Substitutions in a nanobody directed at a Caenorhabditis nigoni DUF38 protein

The surface covered by this nanobody comprises several strands and nearby loops of a DUF38 domain-containing protein from Caenorhabditis nigoni, where aromatic side chains lie among polar and charged ones. All structures and binding outcomes here come from computation, and none has been measured.

Target sequence: MSFREETELLDFLPFFNPSSLKEIRLNIGRENVGKVFEFSEISKSDQWKNAKILALNTFFMMENLENFKEITMYLENISVDIILKFKKVFLTSASMEKAEISFYNFDEDEQLDEIFGEAVRHVPKTQWFLKILEDSQQILSIEMTFDRFSFSRIERKDVPENAVLSNS

Starting nanobody: QVQLQESGGGLVQPGGSLRLSCAASGLTPGARHMSWYRQAPGKERELVATTNLRRDKTQYADSVKGRFTISRDNAKNTVSLQMNSLKPEDTAVYYCNLLVLEFLSKTDYWGQGTQVTVSS

This is the structural model for those sequences.
């Protein structure tokens, strides 16, 4: 579905059964890329609250997303700034299990080791493993390929032996 | 409609060279990457090399780095893979891939593959 403003979603979303709606896919037209969307009204709907998966084609203010288990963004270009904002949203959500950016261009990949520490590299994958809390059994797993960047939570026992754990 | 046609495979001795070519037709504005993958018998398909269609940026599997070179010819919508210093471990079916971004989807288009056999 394509839209320019939250009000268009409010006109459309009530047609869906909230008990059976599991995934919301929002297409923001290319002319609206870069606009800030807060979802302050749509996030109050039962449809939004009950959905598990959100897919978007733009970056925006990352509020009112805390209910989703999975978020996917489809971006032409990503930057370190976008990655760090997405990391923050992922870590502050109690329910989010996976967050992914599908991208085509990233020109700042050399900066990531400074930010995330020592990587495990097995082309096409580059991986980082960060402690979430000092005594937590959960580890933030960060994975990058030529077209994908993702965050997930894994248990400490599932961290590869050759990985270096860094602080988040 | 997107179509990919590979050519250039064959039988070669260890240490030899081959040049694979992939001609693309029906490209859409959403086309972003062209890549070579390979699949040996009993193994999963793996990335060999990829090139960004809009940037001067390439990536290679560690096992081929320094031996293989991916290049593109924008005038012909063609991507090539120059394979030098070939080893028996490079024996596989090589597939051309086009990666397309369309709104909320990412679509892979595949060629039919071309066999490369490295044998003494």
């Amino acid at each position: 579905m394509s839209f320019r403003e939250e009000t268009e979603l409010l006109d459309f979303l009530p047609f869906f059964n909230p008990s059976s709606l599991k995934e919301i896919r929002l297409n923001i037209g290319r002319e609206n890329v870069g606009k800030v969307f807060e979802f302050s009204e749509i996030s109050k709907s039962d449809q939004w609250k009950n959905a598990k998966i959100l897919a978007l084609n733009t970056f925006f203010m990352m509020e009112n997303l805390e209910n989703f288990k999975e978020i996917t963004m489809y971006l032409e270009n990503i930057s370190v700034d976008i990655i760090l904002k997405f990391k923050k949203v992922f870590l502050t959500s109690a329910s989010m299990e996976k967050a992914e950016i599908s991208f085509y261009n990233f020109d700042e990949d050399e900066q990531l080791d400074e930010i995330f520490g020592e990587a495990v590299r097995h082309v096409p994958k580059t991986q980082w493993f960060l402690k979430i809390l000092e005594d937590s059994q959960q580890i933030l797993s960060i994975e990058m390929t030529f077209d994908r960047f993702s965050f997930s939570r894994i248990e400490r026992k599932d961290v590869p032996e050759n990985a270096v754990l860094s602080n988040s | 409609q997107v179509q990919l046609q590979e050519s250039g495979g064959g039988l070669v001795q260890p240490g030899g060279s081959l040049r694979l070519s992939c001609a693309a037709s029906g490209l859409t504005p959403g086309a972003r990457h062209m890549s070579w993958y390979r699949q040996a018998p009993g193994k999963e398909r793996e990335l060999v090399a990829t090139t960004n269609l809009r940037r001067d940026k390439t990536q290679y599997a560690d096992s081929v780095k320094g031996r293989f070179t991916i290049s593109r010819d924008n005038a012909k919508n063609t991507v090539s893979l120059q394979m030098n210093s070939l080893k028996p471990e490079d024996t596989a079916v090589y597939y051309c891939n086009l990666l397309v971004l369309e709104f909320l989807s990412k679509t892979d288009y595949w060629g039919q593959g071309t066999q490369v056999t490295v044998s003494s």

Numbering is sequential along each chain. Initially, the binder's CDR3 lies against the strands around target Y74, while CDR1 and CDR2 meet the loops bearing target Y104 and F146. Each trial alters the reference, the best design so far, and is compared with it.

Trial 1, L101I + K106R in CDR3, is predicted to improve binding greatly. Isoleucine packs against target Y74 as leucine did. Arginine keeps the salt bridge to target D147, gives up hydrogen bonds to that residue's backbone and to target S102, and rests against target R148 despite their like charges. Flat guanidinium groups can stack, which may help, but neither substitution is isolated. Both enter the reference.

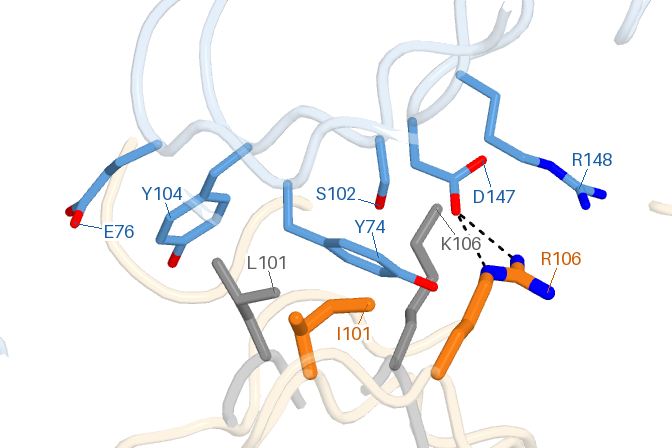
L101I + K106R near target Y74, D147 and R148, with old side chains gray, new ones orange and target residues blue. Dashes in these pictures mark polar contacts in a single prediction; the discussion ignores those that don't recur across predictions.

Trial 2, R54V + L104Y, is predicted to impair binding severely, and no reliable complex emerges. In the reference, binder R54 in CDR2 lies against target Y104. Binder L104 in CDR3 nestles among target R25, L26, N27, A55, L56, N57 and Y74, with backbone hydrogen bonds to R25 and Y74. Tyrosine may be too bulky for this site.

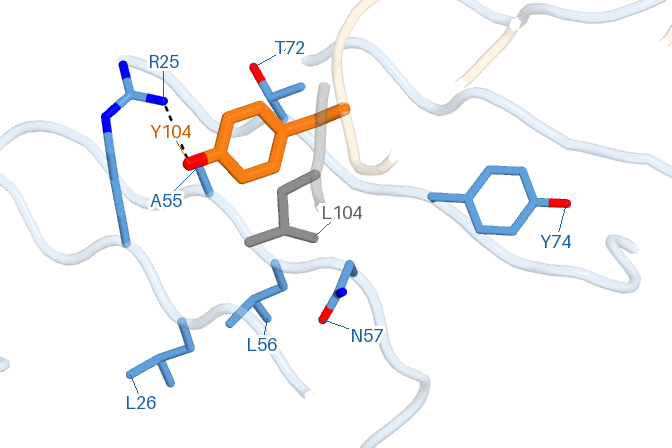
L104Y beside target R25, L26, A55, N57 and Y74.

In trial 3, F103G + S105P leaves predicted binding essentially unchanged. Both CDR3 positions only graze the target, the first at N27 and the second at R25, before and after substitution. Their side chains probably contribute little, and the reference stands.

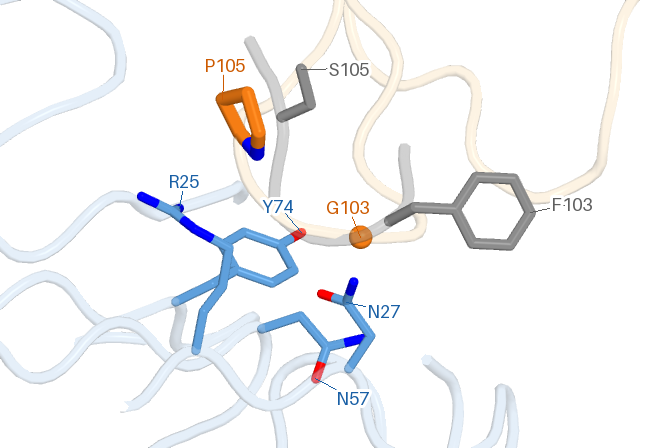
F103G + S105P near target R25, N27, N57 and Y74.

With N52D + L99Q, trial 4 is predicted to impair binding sharply. In CDR2, asparagine hydrogen-bonds to target Y104 and N105, whereas aspartate finds no stable partner. In CDR3, leucine's packing against target D147 gives way to a faint glutamine contact with target F146. The binder shifts, perhaps because the added charge and polarity are poorly accommodated.

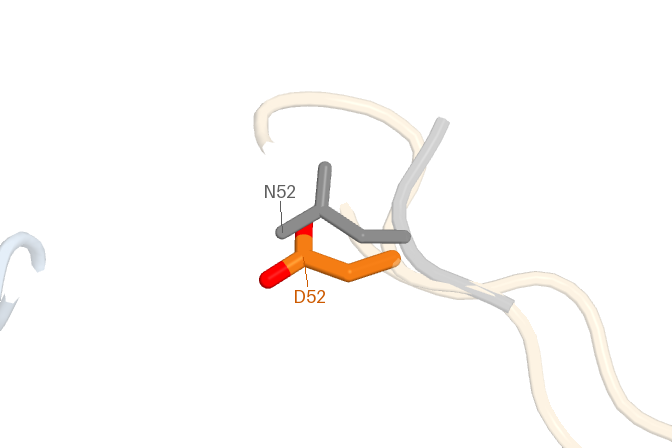
N52D, with the old binder superimposed on the new pose.

Trial 5, R32K + L104Y, is predicted to impair binding. Lysine in CDR1 retains contact with target Y104 and adds hydrogen bonds to the backbones of target Y104 and F146. The binder moves, however, and its new tyrosine packs only against target N57 and Y74, without leucine's backbone hydrogen bonds. The larger ring seems unable to settle as leucine does.

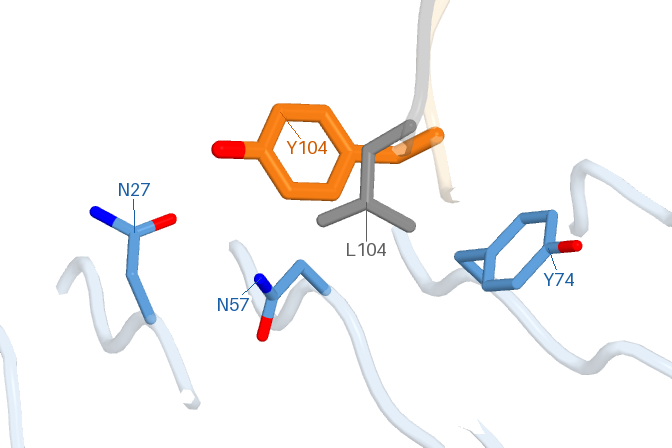
L104Y near target N27, N57 and Y74, with the old binder superimposed on the new pose.

For trial 6, the CDR2 pair R54G + R55K is predicted to impair binding markedly. Lysine preserves arginine's packing on target N105 and its salt bridge to target D107. Glycine trades side-chain packing on target Y104 for a backbone hydrogen bond. The lost packing or a looser loop could be responsible, although the contacts change little for so large an effect.

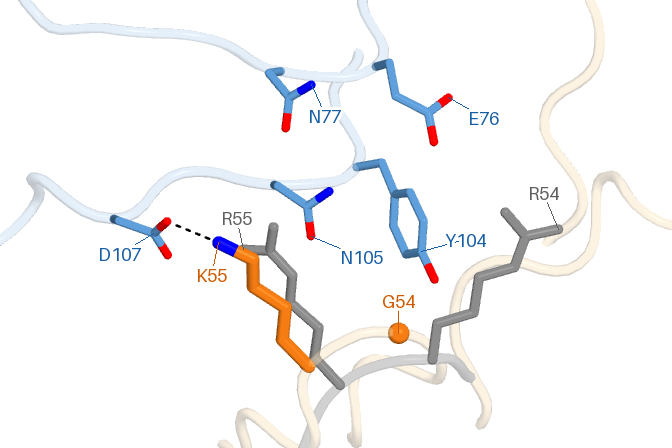
R54G + R55K near target E76, Y104, N105 and D107.

Trial 7 combines L53M + L104E and is predicted to impair binding heavily, yielding no dependable pose. Binder L53 only brushes target Y104, so suspicion falls on the glutamate, which would place a charge in leucine's closely packed site.

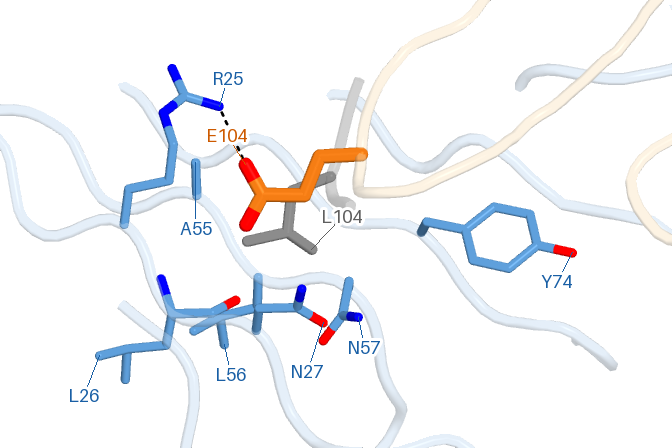
L104E among target R25, L26, N27, A55, N57 and Y74.

F103L + R106N, in trial 8, is also predicted to impair binding severely, and the binder cannot be placed with confidence. Since position 103 accepted glycine earlier, the likelier cause is asparagine, which is short and neutral and cannot reproduce the salt bridge to target D147.

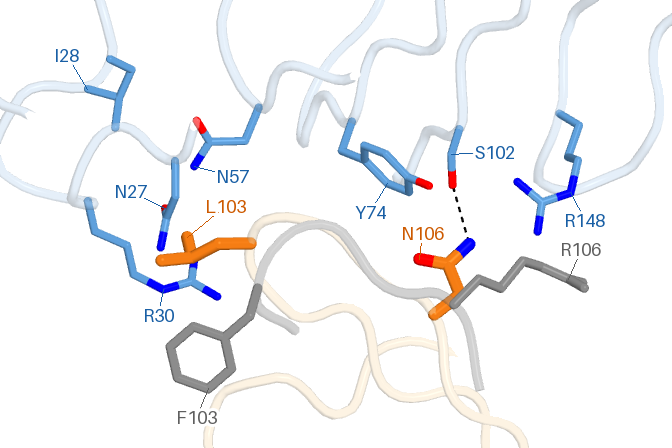
F103L + R106N near target N27, N57, S102 and R148.

Trial 9, I101V + S105R, makes no appreciable difference to predicted binding. Valine, branched like isoleucine, still packs against target Y74. The arginine approaches the like charge of target R25 without evident net cost. Neither substitution is retained.

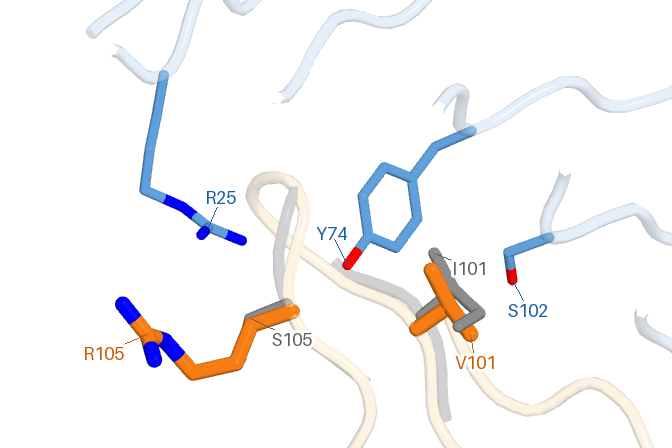
I101V + S105R beside target R25, Y74 and S102.

In trial 10, L53E + R55E is predicted to leave binding about the same. Neither glutamate holds a steady contact, so position 55 loses its hold on target N105 and D107. Binder R54 now pairs with target D107 and may compensate. The reference is unchanged.

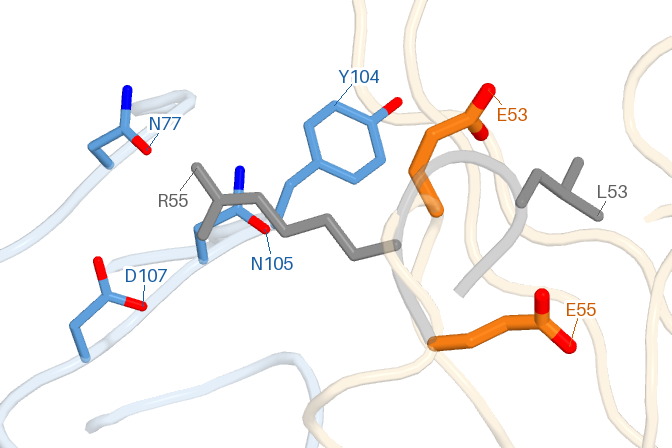
L53E + R55E near target Y104, N105 and D107.

Trial 11, I101L + L104R, is predicted to impair binding greatly, with no credible pose. It restores the starting leucine beside target Y74 and introduces a long cation where binder L104 packed near target R25. Crowding and repulsion are plausible, though the reversion may also cost something.

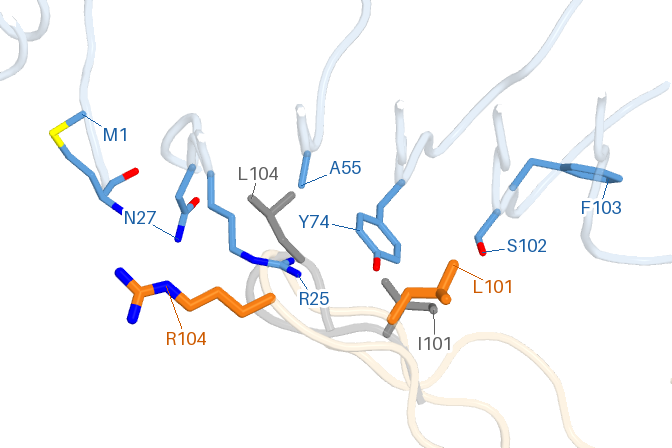
I101L + L104R near target R25, N27, A55 and Y74.

Trial 12, R54K + L104Y, is predicted to impair binding strongly, again without a reliable complex. Lysine conserves the charge of the arginine that lay against target Y104, but that does not rescue the design. All three pairings with L104Y fare worse, implicating the tyrosine without isolating it.

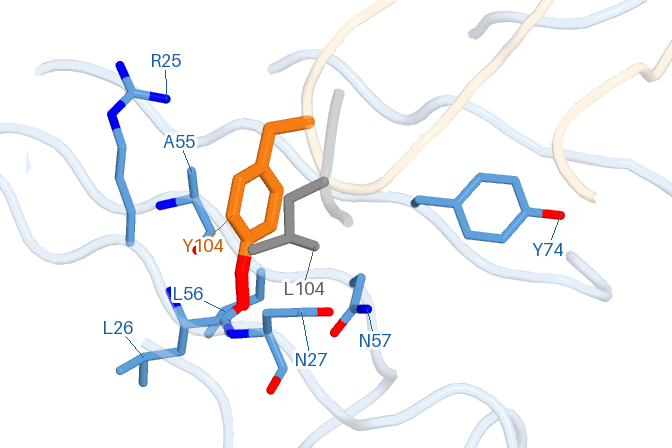
L104Y among target R25, L26, N27, A55, N57 and Y74.

The pair N52H + R106Y in trial 13 is predicted to impair binding drastically, and no pose is trustworthy. Rings replace both the asparagine bonded to target Y104 and N105 and the arginine paired with target D147. Added bulk, lost charge or both may be at fault.

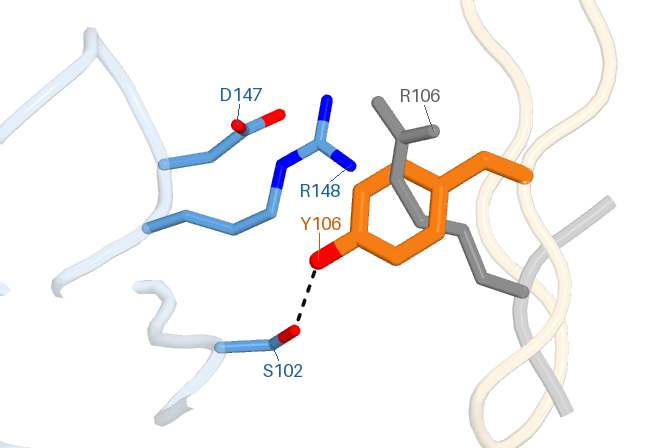
R106Y beside target S102, D147 and R148.

Trial 14, H33Y + L53G, is predicted to impair binding substantially. Tyrosine in CDR1 keeps histidine's packing on target Y104 and F146, bonds to their backbones and reaches target D147, while glycine gives up only a marginal contact. Binder L47 loses target F146, however, and binder N52 loses target Y104. The larger ring may gain contacts at its neighbours' expense.

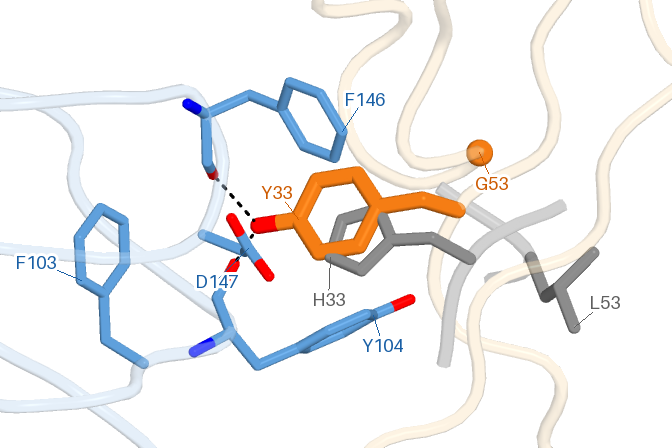
H33Y + L53G near target Y104, F146 and D147.

In trial 15, N52S + R55F is predicted to improve binding. Serine abandons asparagine's hydrogen bonds and only skims target Y104. Phenylalanine packs against both target Y104 and N105, and binder K57 takes over the salt bridge to target D107. An aromatic face may suit this loop, with serine leaving it room. Both substitutions join the reference.

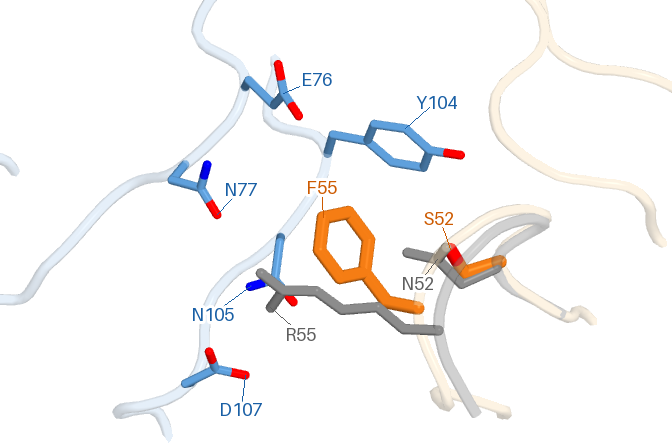
N52S + R55F near target N77, Y104, N105 and D107.

Trial 16, T50M + F55N in CDR2, is predicted to impair binding profoundly, leaving no convincing pose. Methionine may crowd target F146, against which threonine packed, and asparagine offers less surface to target Y104 and N105. Because position 55 tolerated glutamate in the earlier reference, the lost ring need not be the main cause.

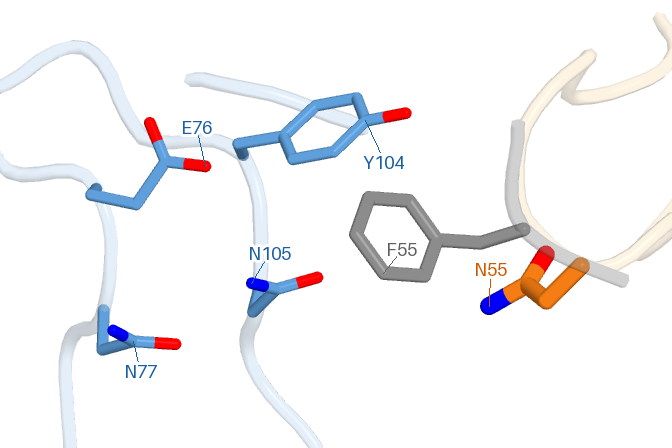
F55N beside target N77, Y104 and N105.

Trial 17, R32S + H33F in CDR1, is predicted to impair binding greatly. Both residues still pack against target Y104, and phenylalanine keeps target F146 and adds D147. Binder positions 32 and 54 both lose backbone hydrogen bonds to target Y104, suggesting a poorer fit, though these changes hardly explain the size of the loss.

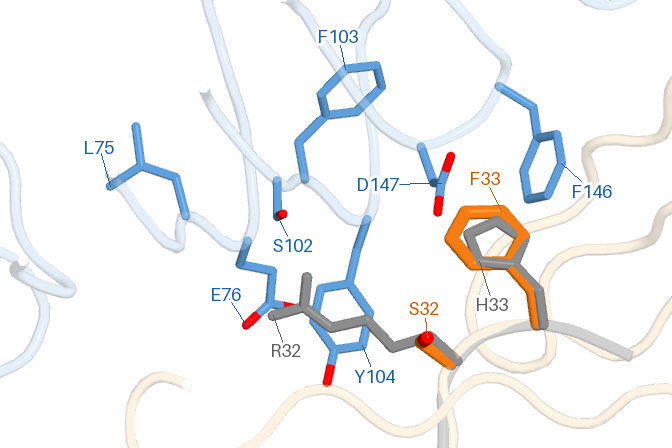
R32S + H33F near target E76, Y104, F146 and D147.

The best design overall is that of trial 15, carrying N52S + R55F + L101I + K106R. It is predicted to bind far better than the starting nanobody, and its modelled interface is moderately confident.

Final nanobody: QVQLQESGGGLVQPGGSLRLSCAASGLTPGARHMSWYRQAPGKERELVATTSLRFDKTQYADSVKGRFTISRDNAKNTVSLQMNSLKPEDTAVYYCNLLVIEFLSRTDYWGQGTQVTVSS

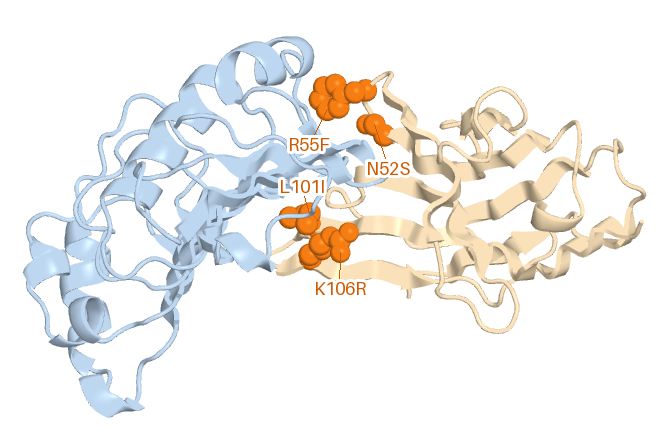
The final complex, with the target pale blue, the binder pale orange and the side chains that differ from the start as orange spheres.

On the target's strands, the predictions favor leucine at binder position 104 and a branched aliphatic residue, isoleucine or valine, at 101 against target Y74. They favor a long cation at 106 beside target D147. Around target Y104 and N105, they favor binder R32, H33 and R54 with a small residue at 52 and an aromatic at 55, while binder K57 pairs with target D107. Binder L47, T50 and L99 complete the packing on target F146 and D147. Binder positions 103 and 105 appear permissive. The changes to avoid are tyrosine or a charge at 104, a neutral residue at 106, larger rings at 33 and replacement of R54, although each was tested only alongside another substitution.